Fitting an antibody to a YdhG-like domain

A tryptophan sits on a strand of this target, a bacterial YdhG-like domain-containing protein, with a glutamate on one side and a leucine on the other. Loops and part of a helix complete the site. The binder is an antibody Fv, numbered sequentially along each chain. Every structure and binding effect here is a computed prediction, and none is an experimental finding.

Target sequence: MKELDHPLKKEVEVVRRLILGVDPEIREGIKWNAPSFRTTEHFATFNLRAKDRIRLILHFGAKVKATAKEGIEVADPSGLLEWLARDRCLVSFSDKNDVEAKRGALEAVIREWMRWV

Starting antibody: VH: DVQLQESGPSLVKPSQTLSLTCSVTGDSVADRMWSWIRKFPGNRLEYMGYVNRGGYTFYNPSLKSRISITRDTSKNQYYLDLNSVTTEDTATYYCANGQLAYWGQGTLVTVSA VL: DIVLTQSPATLSVTPGNSVSLSCRASQSIYENLHWYQQKSHESPRLLIKYASERMSGIPSRFRGRGRGTRFRLSINSVETEDFGMYFCQQSSRQPKTFGGGTKLEIK

Folding the sequences together gives this model.
Amino acid sequence: MKELDHPLKKEVEVVRRLILGVDPEIREGIKWNAPSFRTTEHFATFNLRAKDRIRLILHFGAKVKATAKEGIEVADPSGLLEWLARDRCLVSFSDKNDVEAKRGALEAVIREWMRWV
Amino acid sequence: DVQLQESGPSLVKPSQTLSLTCSVTGDSVADRMWSWIRKFPGNRLEYMGYVNRGGYTFYNPSLKSRISITRDTSKNQYYLDLNSVTTEDTATYYCANGQLAYWGQGTLVTVSA
Amino acid sequence: DIVLTQSPATLSVTPGNSVSLSCRASQSIYENLHWYQQKSHESPRLLIKYASERMSGIPSRFRGRGRGTRFRLSINSVETEDFGMYFCQQSSRQPKTFGGGTKLEIK
């Protein structure tokens, strides 16, 4: 399994559980060959290509992208988000301590991001 | 057709609280993210923070212990409070939308004894 | 914080000539770079969003380009109304930050 090849697979599991715990309607699947999370559409997907960190991409499905083309207004009080484009952003975690430090901020961002989905 | 206008005192004494109001027309304060920005003498711009449609705020860490951004959706206004000001807080203060596309005209606030 | 360094600090130009303004970011901001014009006694005016998207009503002589850490604003055939301050601004990470500005002045 891909989990055996990633140095941070325990931390990936922690983040996975955090996301699933935000709302009972969140379902897990596979997108871009990685764990992904959805309600109606996928909105958060891991990128596990880097070995020294975990990346989580917040995004939209095809139908919602048209409504987000002007930019997304999501609160980020702790500076968690790195915007890749007007409708996609990146959250990174370097180790277990970093995941724990960002736990509350991640949960809040996921909850707000889902309002746009 | 979105318009923003700052109002408040032009002179504030050191150690007091600087309080400004932004009045918004042509859009609902409840539905968007709204920002405060200031421009110091010498043309340096500083993003101060925002309040978003969910009522969450962000404050520039350079200001976080002194700044508060609030809103009153029934008046279609949002507010800046900056505590414990010094002469270094003398600047032109702007309100703007979240993406900084629409700006108020700006108000000069001088902090002087 | 992401530092935006604008150069040159001042550009002196004769109307009709073309100029190019530079903005460099201390880390990649992808295309999350925006350009503003500010004339004396006016508020900033958004010219270009997301590196290259000209706002409605902005003359075609204004062109933006770049991605990553290096960005430029070109003004072809400068007109007298173009003189003033120009700022770049990034929205990739909070806090949003501005460059120190380039003053465009008549030669």
């Amino acid at each position: 399994m891909k989990e055996l090849d990633h140095p941070l697979k325990k931390e990936v599991e922690v983040v996975r559980r955090l996301i699933l715990g935000v709302d009972p309607e969140i379902r897990e699947g596979i997108k871009w060959n990685a764990p992904s999370f959805r309600t109606t559409e996928h909105f958060a997907t891991f990128n596990l290509r880097a070995k020294d960190r975990i990346r989580l991409i917040l995004h939209f499905g095809a139908k919602v992208k048209a409504t987000a083309k002007e930019g997304i207004e999501v609160a980020d009080p702790s500076g968690l988000l790195e915007w890749l484009a007007r409708d996609r952003c990146l959250v990174s975690f370097s180790d277990k301590n970093d995941v724990e430090a960002k736990r509350g901020a991640l949960e809040a961002v996921i909850r707000e991001w889902m309002r746009w989905v | 057709d979105v318009q923003l206008q700052e109002s408040g005192p032009s002179l504030v004494k050191p150690s007091q609280t600087l309080s400004l109001t932004c009045s918004v027309t042509g859009d609902s304060v409840a539905d968007r993210m709204w920002s405060w920005i200031r421009k110091f003498p010498g043309n340096r711009l500083e993003y101060m923070g925002y309040v978003n449609r969910g009522g969450y705020t962000f404050y520039n860490p350079s200001l976080k212990s002194r700044i508060s951004i609030t809103r009153d959706t029934s008046k279609n206004q949002y507010y800046l409070d900056l505590n414990s000001v010094t002469t270094e807080d003398t600047a032109t203060y702007y309100c703007a939308n979240g993406q900084l596309a629409y700006w108020g005209q700006g108000t000069l606030v001088t902090v002087s004894a | 914080d992401i530092v935006l360094t604008q150069s040159p600090a001042t550009l002196s130009v004769t109307p009709g000539n073309s100029v190019s303004l530079s903005c460099r970011a201390s880390q990649s901001i992808y295309e999350n770079l925006h350009w503003y014009q500010q004339k004396s006694h006016e508020s900033p005016r958004l010219l270009i969003k997301y590196a290259s998207e000209r706002m409605s009503g902005i003359p075609s002589r204004f062109r933006g380009r770049g991605r990553g850490t290096r960005f430029r604003l070109s003004i072809n055939s400068v007109e007298t109304e173009d003189f003033g301050m120009y700022f770049c601004q990034q929205s990739s990470r909070q806090p949003k930050t501005f460059g120190g500005g380039t003053k465009l002045e008549i030669k």

At the outset, the light chain faces the target from Glu82 through Trp83 to Arg86, while the heavy chain covers the loop from Glu73 to Pro77 and reaches helical Glu112. Each round mutates the current lead, initially this starting design, and is compared with it.

Round 1. The predicted outcome of light-chain N32S, in CDR-L1, is no real change in binding. Asn32 hydrogen-bonds to the backbone of target Trp83, whereas the shorter serine only grazes that residue. Light-chain Lys49 gains a hydrogen bond to the target's Lys69 backbone, so either that compensates or the original bond matters little. The lead keeps Asn32.

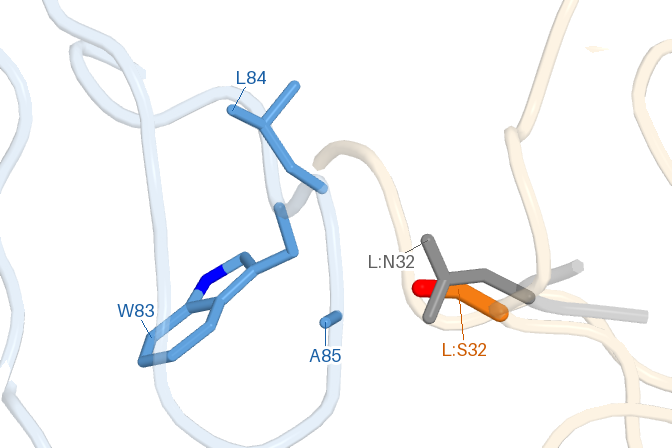
Light-chain N32S beside target Trp83, Leu84 and Ala85, with the old side chain in gray, the new in orange and the target's residues in blue. Each close-up shows one of several predicted models, with close polar atoms joined by dashes; the text counts only contacts that most of the models share.

Round 2. Here's what heavy-chain Y50I and Y56M, together with light-chain Y50F, do to this binder: they raise its predicted affinity. In CDR-H2, Ile50 gives up tyrosine's contact with target Ala75 and its hydrogen bond to the Asp76 backbone, while the flexible Met56 keeps Ala75 and adds Pro77. In CDR-L2, Phe50 rests against target Arg86 as tyrosine did. More nonpolar contact on the loop may help, but no single mutation can claim the credit. All three carry forward.

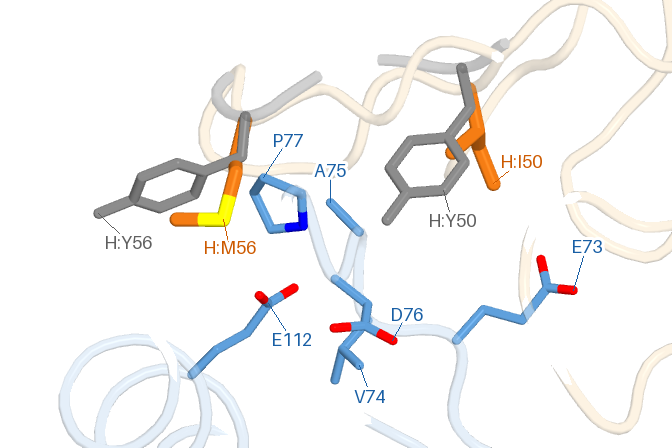
Heavy-chain Y56M and Y50I with the target's Glu73 to Pro77 and Glu112.

Round 3. Heavy-chain G54F modifies CDR-H2, and computed affinity holds steady. Glycine hardly reaches target Arg115, and the new ring lies against it. However, heavy-chain Met56 leaves the target's Ala75 and Pro77 for Glu112, so the gain may be cancelled by a loss next door. Gly54 stays.

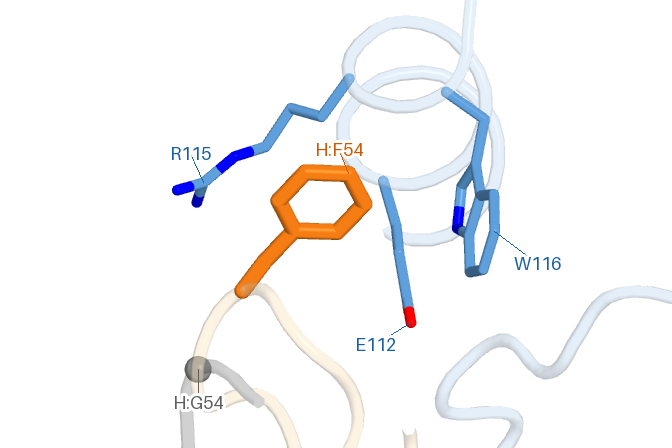
Heavy-chain G54F near target Glu112, Arg115 and Trp116.

Round 4. What light-chain K96N produces is weaker predicted binding. From CDR-L3, Lys96 forms a salt bridge with target Glu73. Asparagine, shorter and neutral, finds no lasting contact, which suggests that the charge or the reach is useful here. The lead retains lysine.

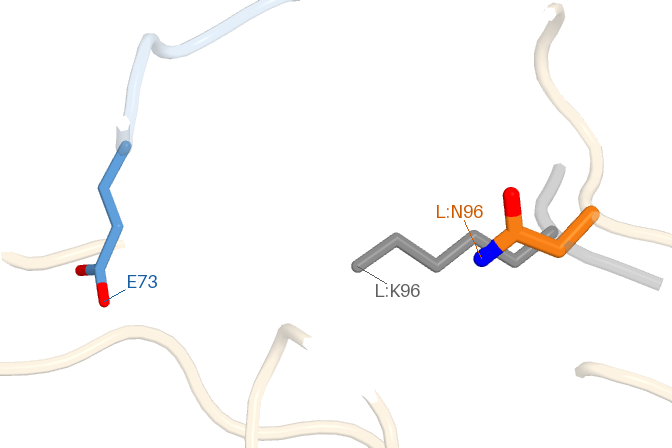
Light-chain K96N and target Glu73.

Round 5. When heavy-chain Q99N enters the current lead, modelled binding is essentially unchanged. Gln99, in CDR-H3, only brushes target Glu73 in this design, while asparagine hydrogen-bonds to the backbone of Glu70. Such a bond may do little more than replace one to water, and the mutation is not kept.

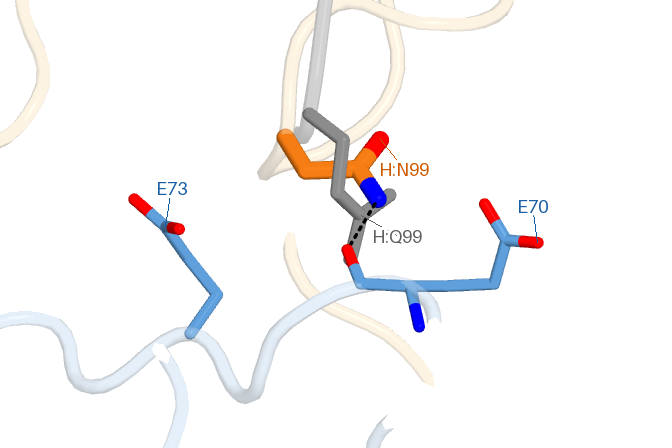
Heavy-chain Q99N with target Glu70 and Glu73.

Round 6. The binder is altered by light-chain R93W, and its predicted grip loosens sharply. Arg93, in CDR-L3, lies along target Glu82 and forms a salt bridge with it. The tryptophan variant has no reliable pose to inspect, but trading a complementary charge for a bulky neutral ring is a plausible cause. Arg93 remains.

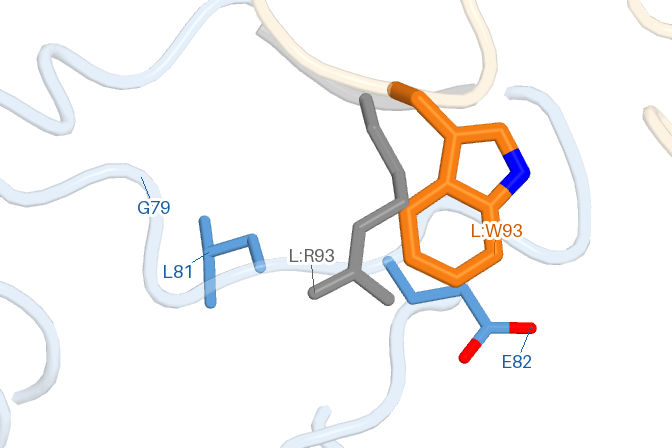
Light-chain R93W near target Gly79, Leu81 and Glu82.

Round 7. The outcome of light-chain S92L is a large loss of predicted binding. Ser92, also in CDR-L3, hydrogen-bonds to the backbone of target Trp83 through both its own backbone and its hydroxyl. Leucine has no hydroxyl and may be too big for so close an approach, though the complex is too uncertain to show this. Serine stays.

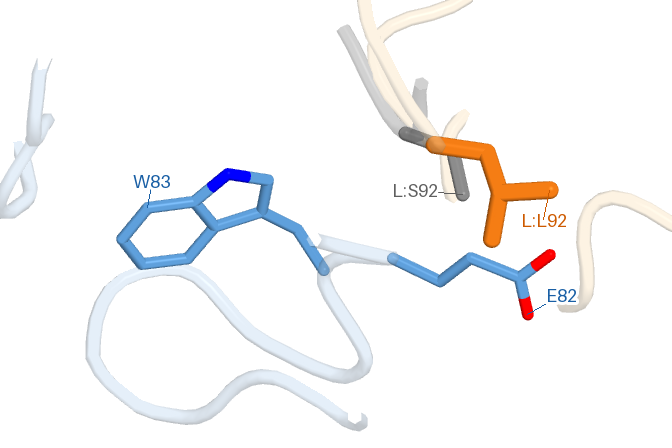
Light-chain S92L beside target Glu82 and Trp83.

Round 8. Light-chain S92R lowers computed affinity steeply. A positive charge might seem a good match for target Glu82, yet serine's bonds to Trp83 give way to a complex that cannot be placed with confidence. With leucine and arginine faring alike, size looks like the shared problem, and the lead is unchanged.

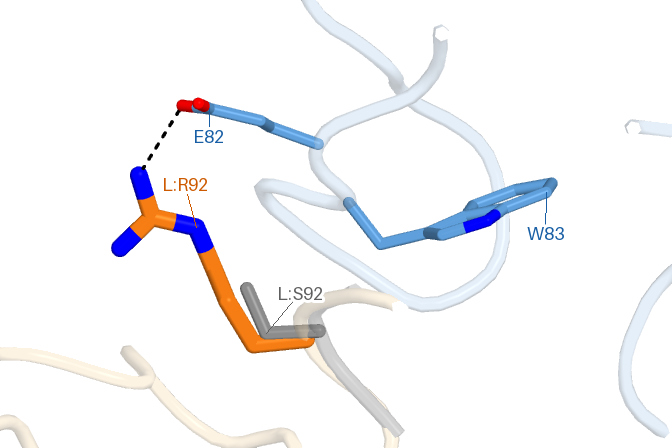
Light-chain S92R beside target Glu82 and Trp83.

Round 9. Through light-chain N32V, predicted affinity rises. Valine trades the hydrogen bond to target Trp83 for packing against Trp83 and Leu84, nonpolar contact that serine did not supply in round 1. The pose also shifts: light-chain Glu31 meets target Ala85, and heavy-chain Arg53 forms a salt bridge with Glu112 while nearing the like-charged Arg115. Heavy-chain Asn52 loses its bond to Glu112, and Met56 leaves Ala75. The gain may reflect both the local fit and this rearrangement. Val32 joins the lead.

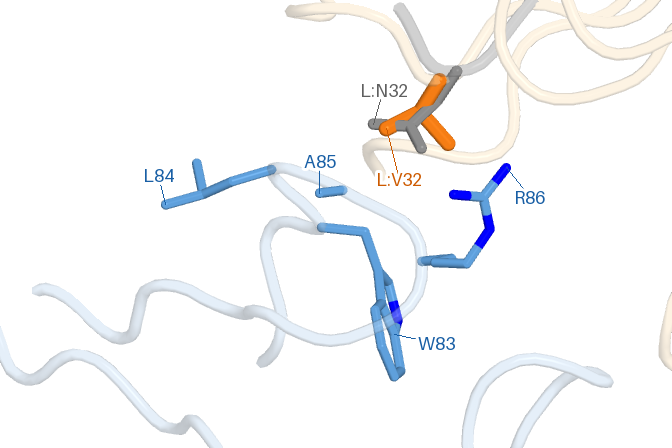
Light-chain N32V with target Trp83, Leu84, Ala85 and Arg86.

Round 10. What light-chain S92N yields in the model is weaker binding. Asparagine preserves serine's hydrogen bonding to target Trp83, but light-chain Tyr30 loses both its hydrogen bond and its packing with Glu82. Even a modestly larger side chain seems to disturb its neighbours, so Ser92 is retained.

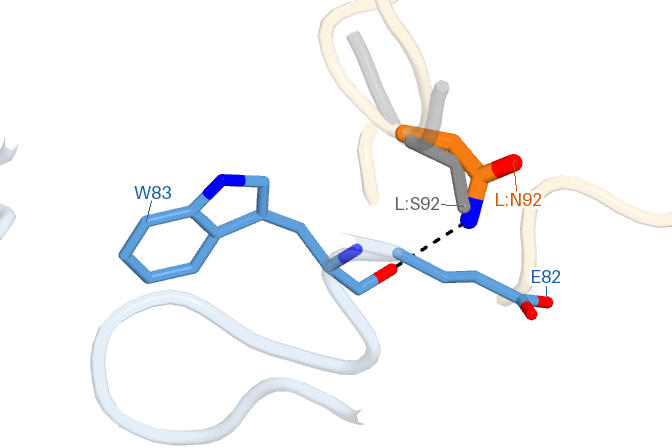
Light-chain S92N beside target Glu82 and Trp83.

Round 11. When heavy-chain R32K and T57S are introduced along with light-chain F50L, predicted binding is greatly weakened. Arg32 (CDR-H1) and Thr57 (CDR-H2) only skim target Glu73 and Pro77 respectively, whereas Phe50 presses on Ala85 and Arg86. Losing that ring is a natural suspect, but three simultaneous changes and no trustworthy pose leave the cause open. None is kept.

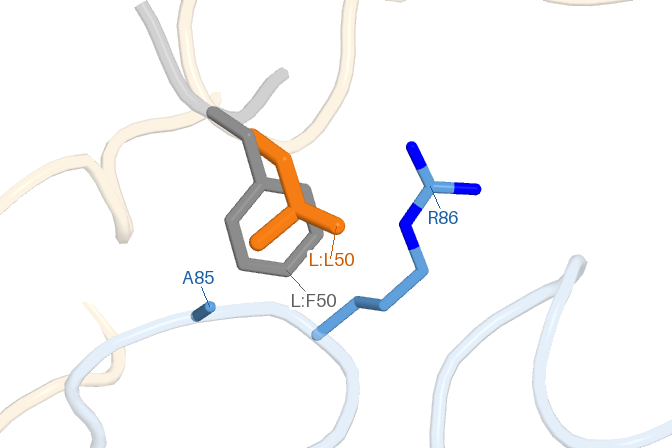
Light-chain F50L near target Ala85 and Arg86.

Round 12. Light-chain E31S alters CDR-L1, and the binder's modelled grip loosens. Glu31 packs against target Ala85, while serine makes only glancing contact with Leu84. Light-chain Phe50 comes off Ala85 too. Glutamate's length therefore seems to matter more than its charge, and it stays.

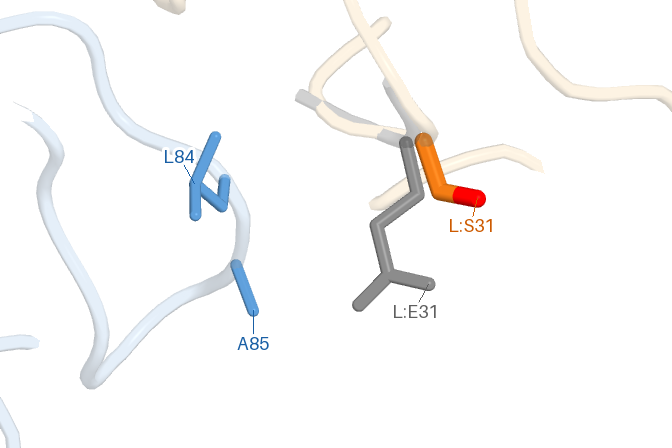
Light-chain E31S with target Leu84 and Ala85.

Round 13. The predicted outcome of heavy-chain F58I is a severe loss of binding. Phe58, in CDR-H2, covers target Pro77 and Gly79, while isoleucine contacts Asp76 instead. Heavy-chain Met33 also loses target Val74, and light-chain Glu31 loses Ala85. Proline and glycine offer a good surface for a flat ring, which a branched side chain probably cannot match. The lead keeps Phe58.

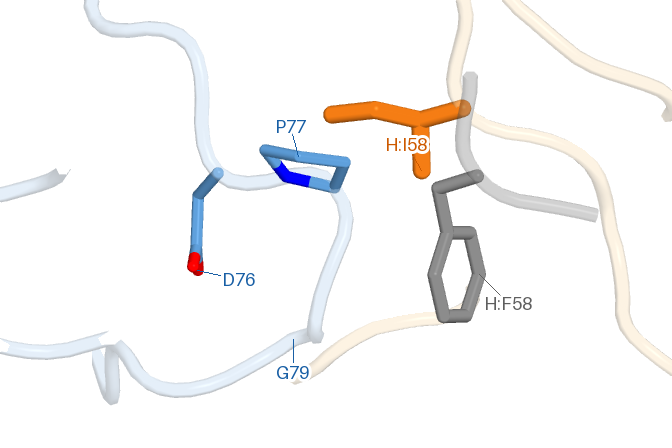
Heavy-chain F58I near target Asp76, Pro77 and Gly79.

Round 14. Here's what heavy-chain N52F does: it raises computed affinity. Asn52, in CDR-H2, has been without its bond to target Glu112 since round 9 and packs only on Ala75. Phenylalanine extends across Ala75, Asp76 and Pro77, likely burying more of the loop at little polar cost. This becomes the current lead.

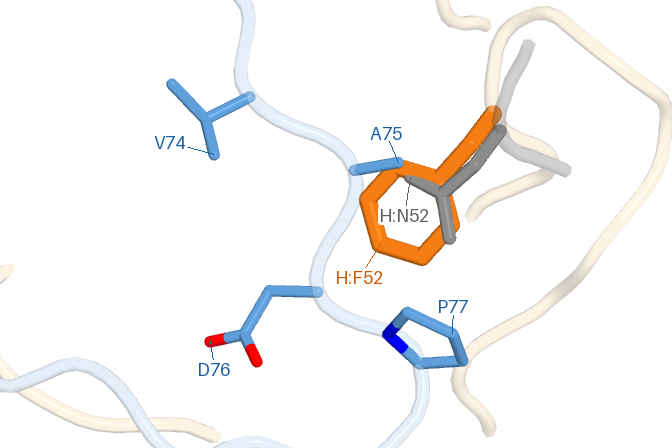
Heavy-chain N52F with target Val74, Ala75, Asp76 and Pro77.

Round 15. With light-chain Y30W, in CDR-L1, predicted affinity holds about level. Like tyrosine, tryptophan hydrogen-bonds to target Glu82 and lies against Leu84, although it no longer packs on Glu82. Either ring with a hydrogen-bond donor appears to serve, and Tyr30 remains.

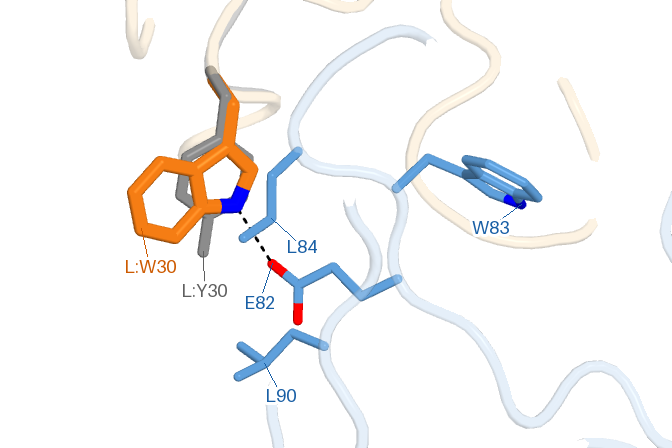
Light-chain Y30W with target Glu82, Trp83, Leu84 and Leu90.

Round 16. What light-chain S92E produces is weaker modelled binding. The backbone-to-backbone bond with target Trp83 survives, but the hydroxyl's bond is gone and a negative charge now sits near Glu82. As with asparagine, light-chain Tyr30 loses hold of Glu82. Repulsion may add to the crowding inferred earlier, and serine stays.

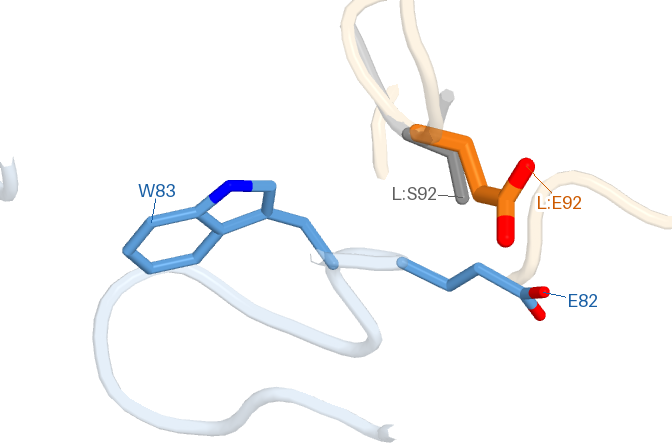
Light-chain S92E beside target Glu82 and Trp83.

Round 17. When light-chain F50W goes into the current lead, predicted binding is left much as it was. Both rings pack against target Arg86, so the extra bulk seems to add little. Heavy-chain Arg53 loses its salt bridge to target Glu112 with no clear net penalty. Phe50 is retained.

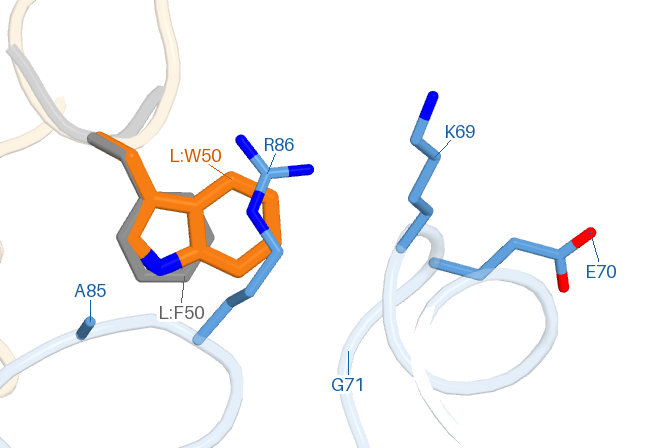
Light-chain F50W with target Lys69 to Gly71, Ala85 and Arg86.

The best design is the lead from round 14, carrying heavy-chain Y50I, N52F and Y56M and light-chain Y50F and N32V. It is predicted to bind far better than the starting antibody, with a confidently modelled interface.

Final antibody: VH: DVQLQESGPSLVKPSQTLSLTCSVTGDSVADRMWSWIRKFPGNRLEYMGIVFRGGMTFYNPSLKSRISITRDTSKNQYYLDLNSVTTEDTATYYCANGQLAYWGQGTLVTVSA VL: DIVLTQSPATLSVTPGNSVSLSCRASQSIYEVLHWYQQKSHESPRLLIKFASERMSGIPSRFRGRGRGTRFRLSINSVETEDFGMYFCQQSSRQPKTFGGGTKLEIK

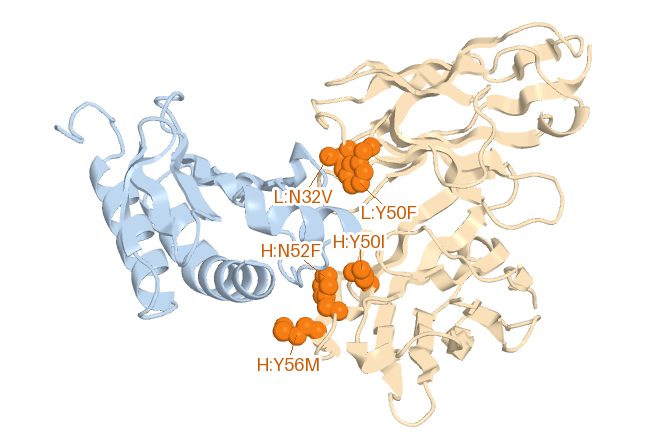
The final complex, with the target in pale blue, the binder in pale orange and the side chains that differ from the start as orange spheres.

So what does this target want? Along its Glu82 to Ala85 strand, the predictions favor a close fit from the light chain: a small serine at 92 bonding to the Trp83 backbone, arginine at 93 pairing with Glu82, and a hydrogen-bonding aromatic at 30. They also favor a compact nonpolar valine at 32 against Trp83 and Leu84, and glutamate's reach at 31 for Ala85. Phenylalanine or tryptophan at light-chain 50 suits target Arg86. Lysine is preferred to asparagine at light-chain 96, although its salt bridge to Glu73 is not among the final model's main contacts.

Over the target's Ala75 to Gly79 loop, the predictions favor flat rings from the heavy chain, namely phenylalanine at 52 and 58, with Met56 alongside on Pro77. They argue against enlarging light-chain Ser92, giving up the positive charges at light-chain 93 and 96, or replacing the heavy-chain ring at 58 with a branched side chain.